The starting design was a 66-residue minibinder that laid its second helix along a mostly helical surface of a GntR family bacterial regulatory protein from Streptococcus urinalis. Every structure and every effect on binding described here came from computation, not from experiment.

Target sequence: MEERNAITQYEQLALLIAKKIAKGQFKEHEKLNPIPKIGDEYSVSRETARKGLKLLESHGVLDFKHGSGVTVASSANAERFINLYQNIVAFTEIQHKISDSIEEQKSYLGELSSLYSHLIDETNE

Starting binder sequence: MSLEEEMQAELDRAFASFEEDLKEVKKLKGGEADLAFLAAKIKYLEEAYNIGTKGFAKWLAQLRAQ

Folding the sequences together gives this model.
């Protein structure tokens, strides 16, 4: 239960940035900070920052411009990205609840088996 | 075969295994039948859950590869 992160660190970063875009903190076509500064800002490695931004590009949220840095491509796509990744998290949380329920049912079956064995022993001996 | 078709084939096999377990349960009586039925049910539930979890993990891996 302690390691219940449904999404990776770079996906968490991507989600934070998408939320800022959807809230209007970055306007369409606005240039983002360079990758090293994003890494510093969010306390992640440059590799993680790059992966997060590339993920947003692959979803049409950001646009990597050759020699010009990274700009906001679509606020509507940021909203769609947020909805997708929030649903991934919710789905994973429910998966964990189902796993817990299965383990609980196994435990109860073990208790029933023990009680049945006792009952049979007491009535047949 | 698509992800959905692969998952359905696995689910069909898990259900067929459950049906075989039920045939064995019908040969038992009383508390032994009850315990065997519950065991068969939990086994099937866990197999179906693992198939679904595996399918979701594959879908997520495909999404991440885009």
């Amino acid at each position: 239960m302690e390691e219940r992160n449904a999404i990776t660190q770079y996906e968490q970063l991507a989600l934070l940035i998408a939320k800022k875009i959807a809230k209007g903190q970055f306007k369409e076509h606005e240039k983002l900070n360079p990758i090293p500064k994003i890494g510093d800002e969010y306390s992640v490695s440059r590799e993680t920052a790059r992966k997060g931004l590339k993920l947003l590009e692959s979803h049409g949220v950001l646009d990597f411009k050759h020699g010009s840095g990274v700009t906001v491509a679509s606020s509507a796509n940021a909203e769609r990205f947020i909805n997708l990744y929030q649903n991934i998290v919710a789905f994973t949380e429910i998966q964990h609840k189902i796993s817990d329920s299965i383990e609980e049912q196994k435990s109860y079956l073990g208790e029933l088996s023990s009680l049945y064995s006792h009952l049979i022993d007491e009535t047949n001996e | 075969m698509s992800l959905e078709e692969e998952m359905q084939a696995e689910l069909d096999r898990a259900f067929a295994s459950f049906e075989e377990d039920l045939k064995e349960v019908k040969k038992l009586k009383g508390g032994e039948a009850d315990l065997a039925f519950l065991a068969a049910k939990i086994k099937y539930l866990e197999e179906a859950y693992n198939i679904g979890t595996k399918g979701f993990a594959k879908w997520l891996a495909q999404l991440r590869a885009q």

At one end of the binding helix, the binder's E32, L35, L38 and I42 covered the target's surface from Y116 back to Q105. In the middle, binder L45, E46 and Y49 gathered around target I102, with E46 forming a salt bridge to target K106. At the far end, binder F56, W59, L60 and L63 met a hydrophobic patch made of the target's L84, Y85, I88 and F91, and binder R64 paired with target E11. This design served as the current lead until a mutant outranked it.

The first mutant carried W to Y at position 59 and Q to Y at position 66, and its predicted grip on the target stayed about as it was. Binder W59 had rested against target L84 and I88, whereas the smaller tyrosine only grazed L84. At the binder's tip, Y66 settled against target K54, L55 and S58, where glutamine had only brushed S58. The gain may have offset the loss, and neither edit was kept.

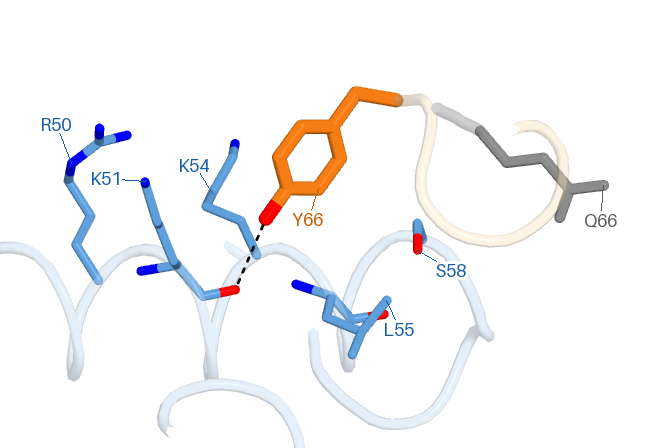
Q to Y at position 66 near target K54, L55 and S58, with the old side chain in gray, the new one in orange and target residues in blue. The close-ups each come from a single predicted structure, whose polar contacts are dashed; the discussion ignores those that don't recur across predictions.

The model said that L to Q at position 45 strengthened the interface. Both side chains lay against target I102, and binder F56 lost its contact with target I88, so the contacts offered no clear explanation. Glutamine may suit a partly exposed site, since its carbons can touch isoleucine while its amide stays in water. This mutant became the current lead.

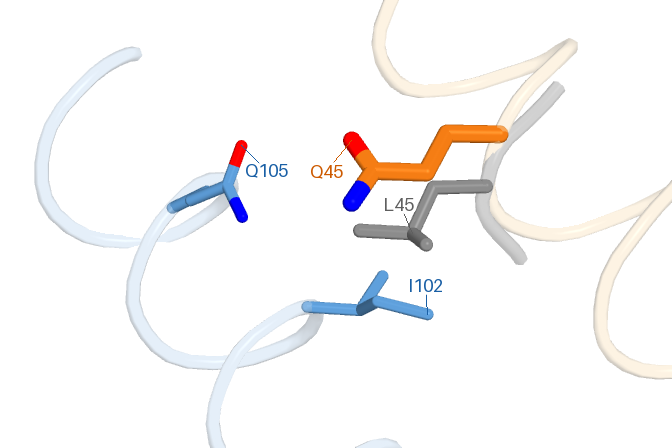
L to Q at position 45, beside target I102 and Q105.

For predicted binding, L to F at position 63 was severely detrimental. The leucine had fitted against target L84 and Y85, but with phenylalanine the binder could not be placed reliably. A rigid ring may be too bulky for that spot, even though it is also hydrophobic. The leucine stayed.

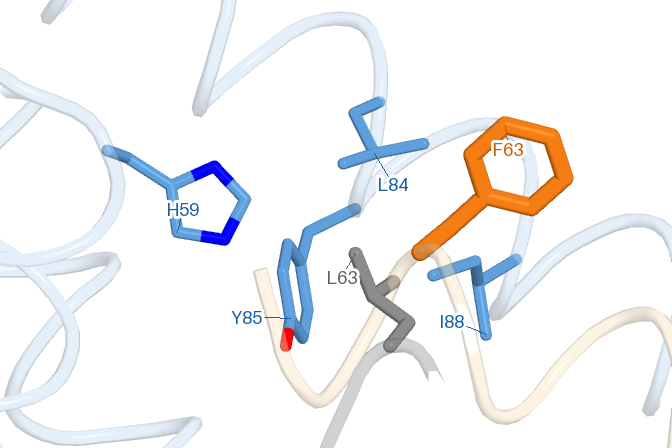
L to F at position 63, with target L84, Y85 and I88.

The binder was next altered by L to F at position 60 and L to Y at position 63, which greatly loosened its modelled grip. The two leucines had covered target I88, L84 and Y85, and no dependable pose emerged without them. The pair was dropped. A ring at position 63 was again a suspect, though this mutant could not separate the edits.

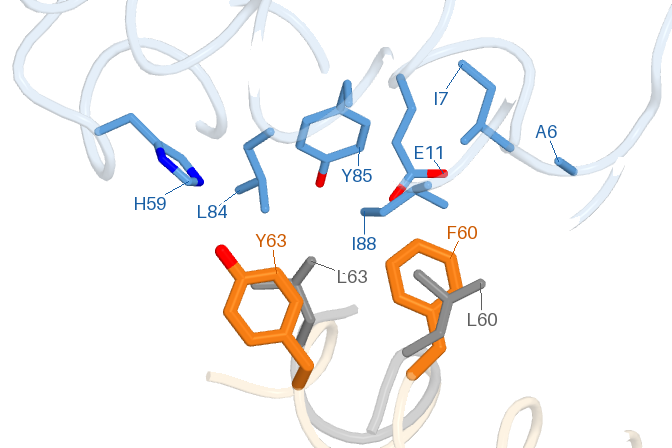
L to Y at position 63 and L to F at position 60, near target I7, L84, Y85 and I88.

According to the model, Y to H at position 49 with L to F at position 60 strengthened the interface. Histidine kept tyrosine's hydrogen bond to the backbone of target Q95 and its packing from Q95 to I102, and added a hydrogen bond to target S99. Its compact ring has two nitrogens, which plausibly suits a site with polar partners close together. Binder F60 reached target F91 as well as I88, although binder W59 slipped off the patch. Both edits entered the current lead.

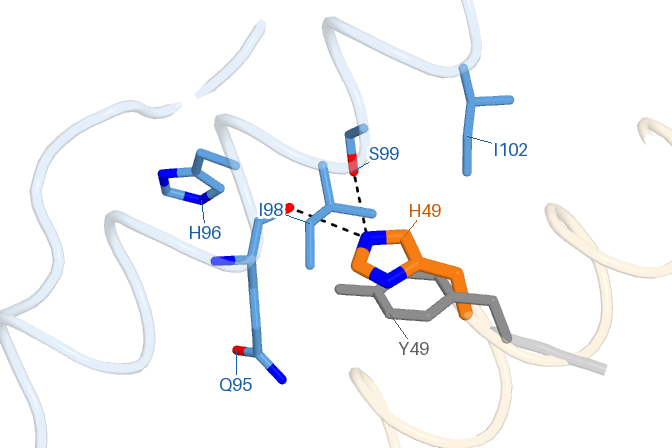
Y to H at position 49, among target Q95, I98, S99 and I102.

For binding, Q to Y at position 45 with H to I at position 49 was predicted to be highly detrimental. Binder Y45 still touched target I102. Binder I49 kept target I98 and I102, but its hydrocarbon side chain could not replace the hydrogen bonds to Q95 and S99. That loss probably contributed, and the current lead stood.

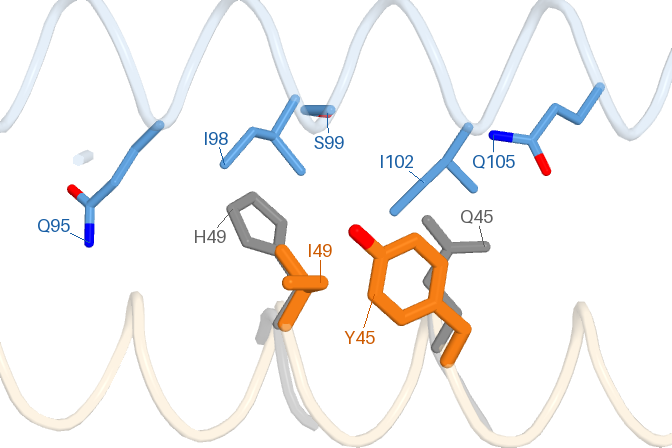
H to I at position 49 and Q to Y at position 45, with target Q95, S99, I102 and Q105.

A single edit, R to V at position 64, sharply loosened the binder's computed grip. Arginine had formed a salt bridge with target E11, made a backbone hydrogen bond with target H59 and leaned on target Y85 and I88. Short, uncharged valine offers neither that reach nor that charge, which may be why the model found no trustworthy placement. Arginine was retained.

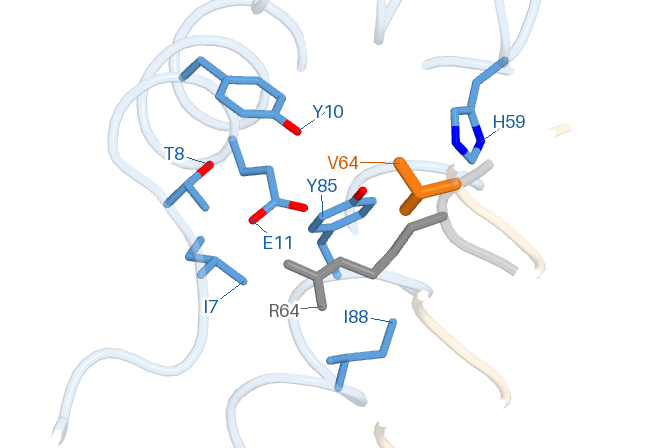
R to V at position 64, overlaid on the earlier design's pose near target E11, H59 and Y85.

The model indicated that H to I at position 49 with L to Q at position 63 greatly weakened the interface. The binding pose became uncertain, leaving no new contacts to read. The edits removed the hydrogen-bonding ring beside target Q95 and S99 and put a polar group where leucine had met target L84. Either could have hurt, and both were discarded.

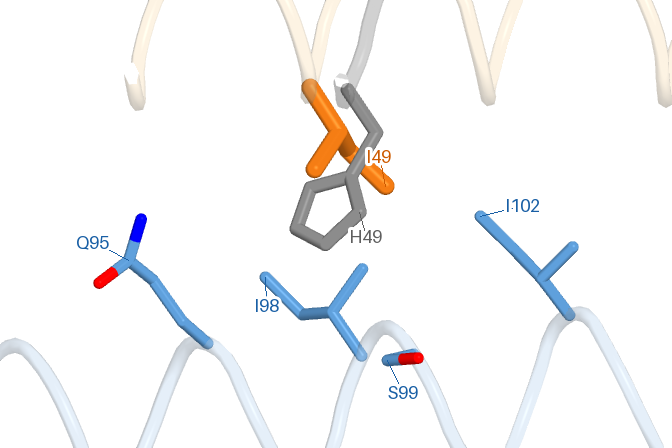
H to I at position 49, beside target Q95, I98, S99 and I102.

For expected binding, E to L at position 46 with Q to F at position 66 was very harmful. Binder E46 had sat near the like charge of target E103, but it had also paired with target K106, while binder Q66 had hardly engaged the target. The mutant had no convincing pose and was set aside. Losing the salt bridge may have outweighed any relief from repulsion.

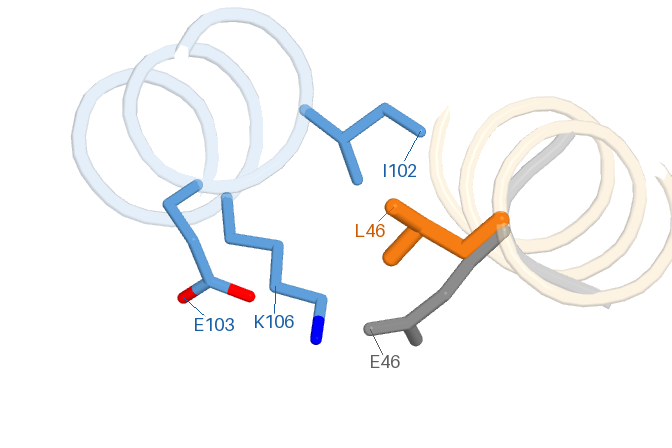
E to L at position 46, overlaid on the earlier design's pose beside target I102, E103 and K106.

Altering the binder by H to Y at position 49 and F to I at position 60 left its predicted grip much looser. Binder I60 still reached target I88 and F91. Tyrosine kept the bond to the backbone of target Q95 but lost target S99, and binder T53 and R64 also shed contacts. This hinted that the bond to S99 mattered, without isolating it. Neither edit went forward.

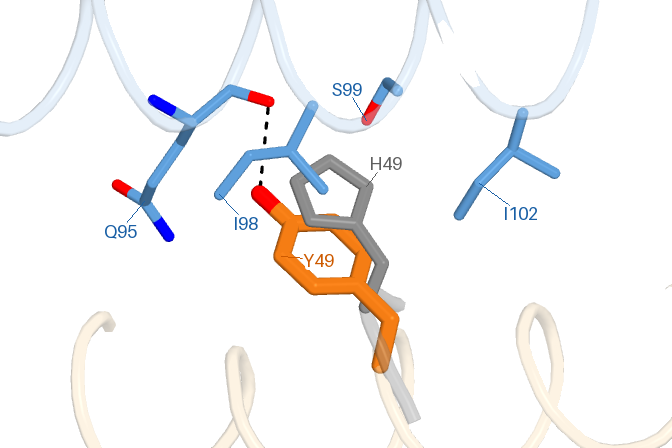
H to Y at position 49, with target Q95, I98, S99 and I102.

In the model, A to Q at position 39 with E to D at position 46 weakened the interface. Binder Q39 pressed against target L109, which alanine had only skimmed, and D46 kept the salt bridge to target K106 while remaining near E103. The contacts did not explain the decline, and the current lead was unchanged.

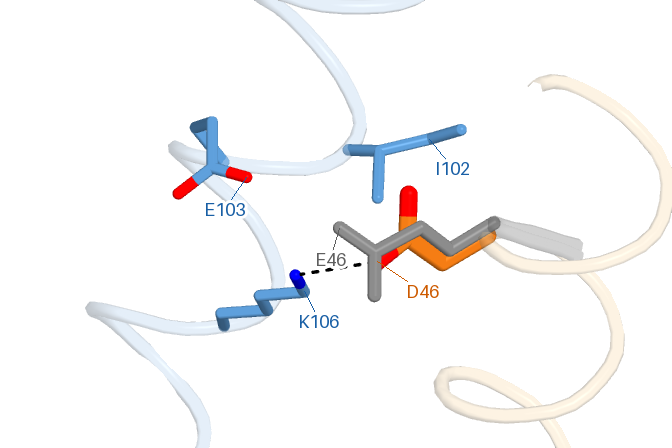
E to D at position 46, near target I102, E103 and K106.

For predicted binding, F to V at position 60 was roughly neutral. Valine held on to target I88 but not F91, binder F56 picked up I88, and binder R64 lost some contacts while keeping its salt bridge. Position 60 apparently did not need a ring, which suggested that histidine 49 had mattered more in the earlier paired gain. The current lead kept F60.

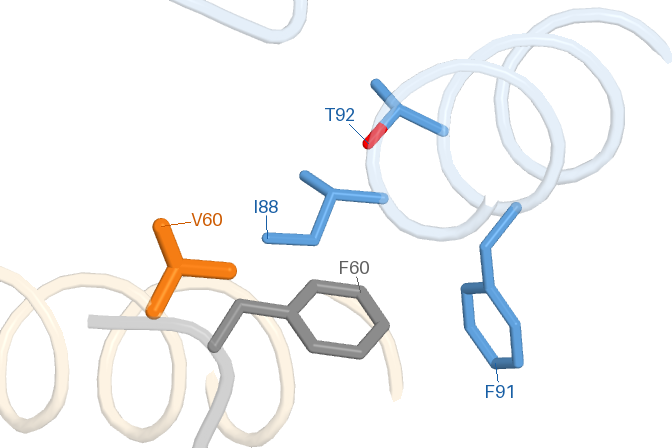
F to V at position 60, beside target I88, F91 and T92.

The binder then received Q to D at position 45 and H to Y at position 49, and its computed grip slackened greatly. No reliable pose was found. Aspartate would bring a short, charged side chain beside the hydrophobic target I102, and tyrosine had not previously matched histidine's bond to target S99. Both were plausible costs, and the mutant was dropped.

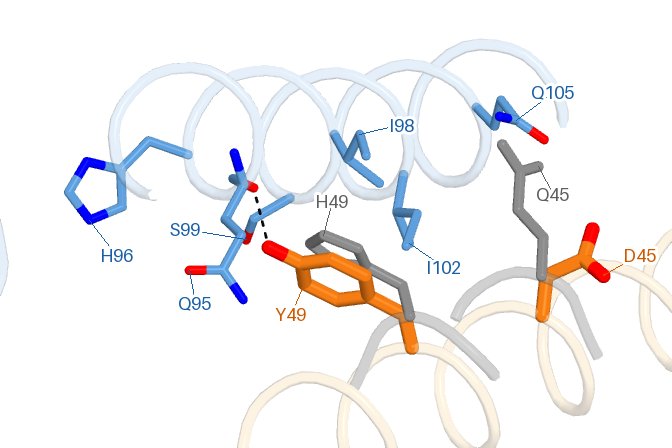
H to Y at position 49 and Q to D at position 45, among target Q95, S99, I102 and Q105.

The model said that A to M at position 39 with Q to I at position 45 weakened the interface. Methionine made only glancing contact with target L109 and S113, and isoleucine lay on target I102 as glutamine had. Binder I42 even gained packing, so the contacts gave no clear cause. The result fitted a preference for a neutral polar residue at position 45, and Q45 stayed, as did A39.

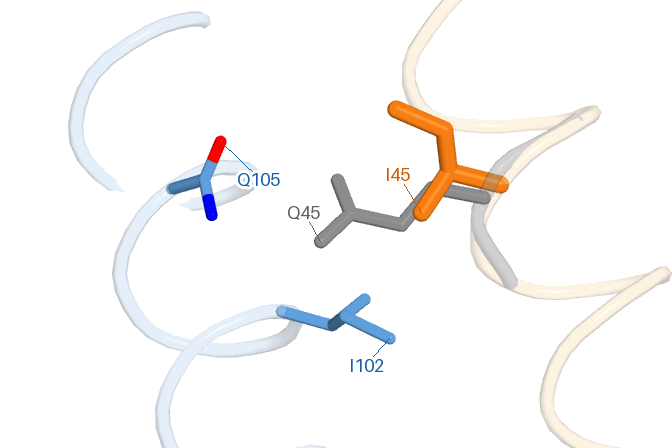
Q to I at position 45, with target I102 and Q105.

For modelled binding, D to H at position 34 with T to K at position 53 was strongly beneficial. Binder D34 had made no stable contact, and histidine just reached target L112. Binder K53 kept threonine's packing on target Q95 and added a hydrogen bond to target S99, as a long chain with an amine tip can. Binder F56 and W59 also regained target I88. The new bond, the shift toward positive charge or a better-seated helix could each have helped. Both edits joined the current lead.

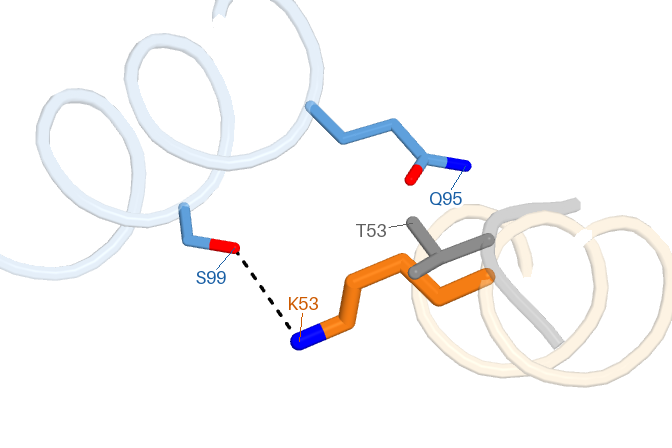
T to K at position 53, beside target Q95 and S99.

With L to A at position 38 and E to D at position 46, the binder's expected grip loosened drastically. Binder L38 had covered target L109, and E46 had reached target K106. With both side chains shortened, the model could not settle on a pose, perhaps because hydrophobic cover and reach were lost together. Neither edit was kept.

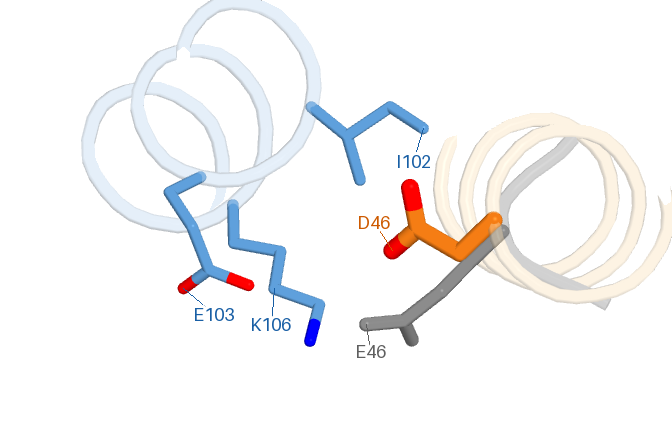
E to D at position 46, overlaid on the earlier design's pose near target I102, E103 and K106.

By the model's account, R to Y at position 64 made the interface far weaker. Tyrosine found target L55 but gave up the salt bridge to target E11, and binder W59 and F60 lost their contacts with target I88 and I7, respectively. Together with the valine result, this suggested that the site wanted positive charge more than bulk. R64 remained.

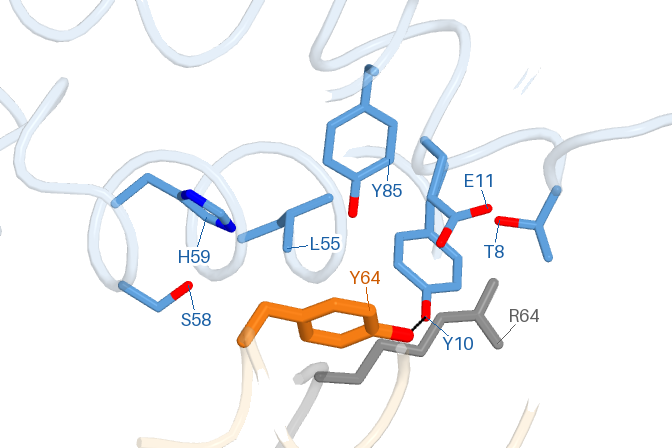
R to Y at position 64, among target E11, L55, H59 and Y85.

For computed binding, L to F at position 35 with R to Y at position 64 was heavily detrimental. Binder F35 touched target L112, S113 and Y116 just as leucine had, though binder E32 lost Y116. This time Y64 formed hydrogen bonds to target E11 and Y85, which apparently could not replace the salt bridge. Since the tyrosine was already very costly alone, the effect of F35 stayed unclear. The pair was rejected.

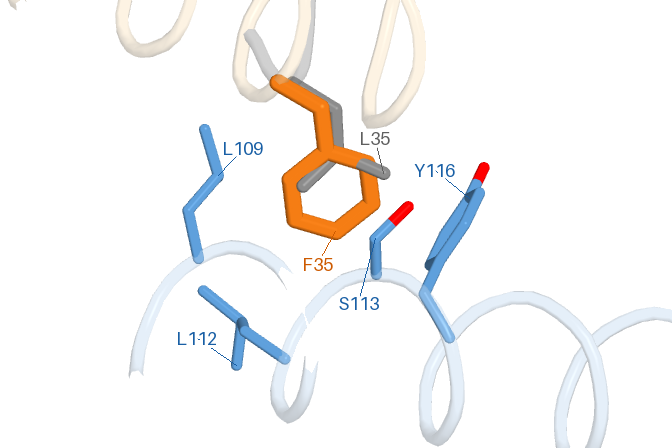
L to F at position 35, with target L109, L112, S113 and Y116.

The binder was altered by F to A at position 60 and L to S at position 63, and its predicted grip became far looser. In the current lead, F60 had spanned target I7, Y85 and I88, but alanine reached only I88. Serine still touched target L84, with little hydrophobic surface to offer, and binder K53 lost its bond to target S99. Thinner cover of the patch was a likely cause, and the edits were dropped.

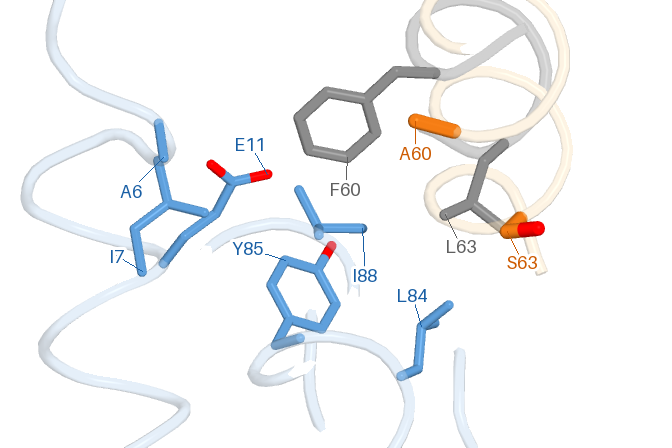
F to A at position 60 and L to S at position 63, near target I7, L84, Y85 and I88.

The best design overall combined D to H at position 34, L to Q at position 45, Y to H at position 49, T to K at position 53 and L to F at position 60. Its predicted binding was far better than that of the starting design. The interface was modelled with confidence and included a hydrogen bond from binder Q45 to target Q105.

Final binder sequence: MSLEEEMQAELDRAFASFEEDLKEVKKLKGGEAHLAFLAAKIKYQEEAHNIGKKGFAKWFAQLRAQ

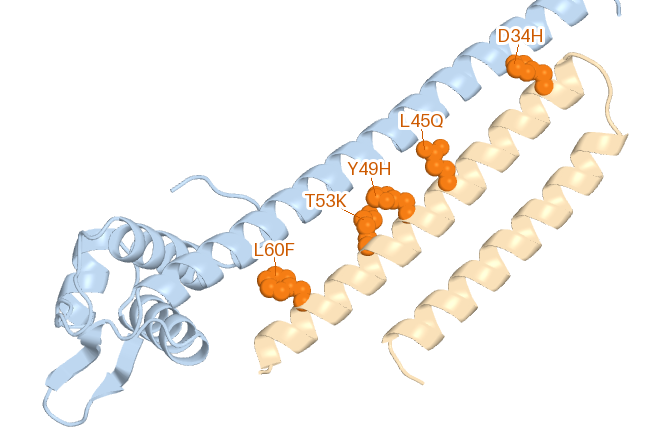
The whole final complex, with the target in pale blue, the binder in pale orange and the side chains that differ from the start as orange spheres.

For this target, the predictions favored a helix with hydrophobic packing toward both ends and hydrogen bonds in the middle. In that middle stretch, they favored glutamine at binder position 45, beside target I102 and Q105, and histidine at 49 and lysine at 53, facing target Q95 and S99. Only the glutamine's benefit was shown alone, since H49 arrived with F60 and K53 with H34. The best design also kept its salt bridges, from binder R64 to target E11 and from binder E46 to target K106, with the clearer evidence behind R64.

Toward the ends, the favored binder kept leucines at 35 and 38 over the target's L109 to Y116 stretch, rings at 56 and 59 on target I88, and leucine at 63 on target L84. Position 60 accepted either phenylalanine or valine. The predictions argued most directly against uncharged replacements at 64 and a bulky ring at 63. From paired edits only, they also argued against replacing Q45, E46 or H49, shrinking L38, or cutting positions 60 and 63 down to very small side chains.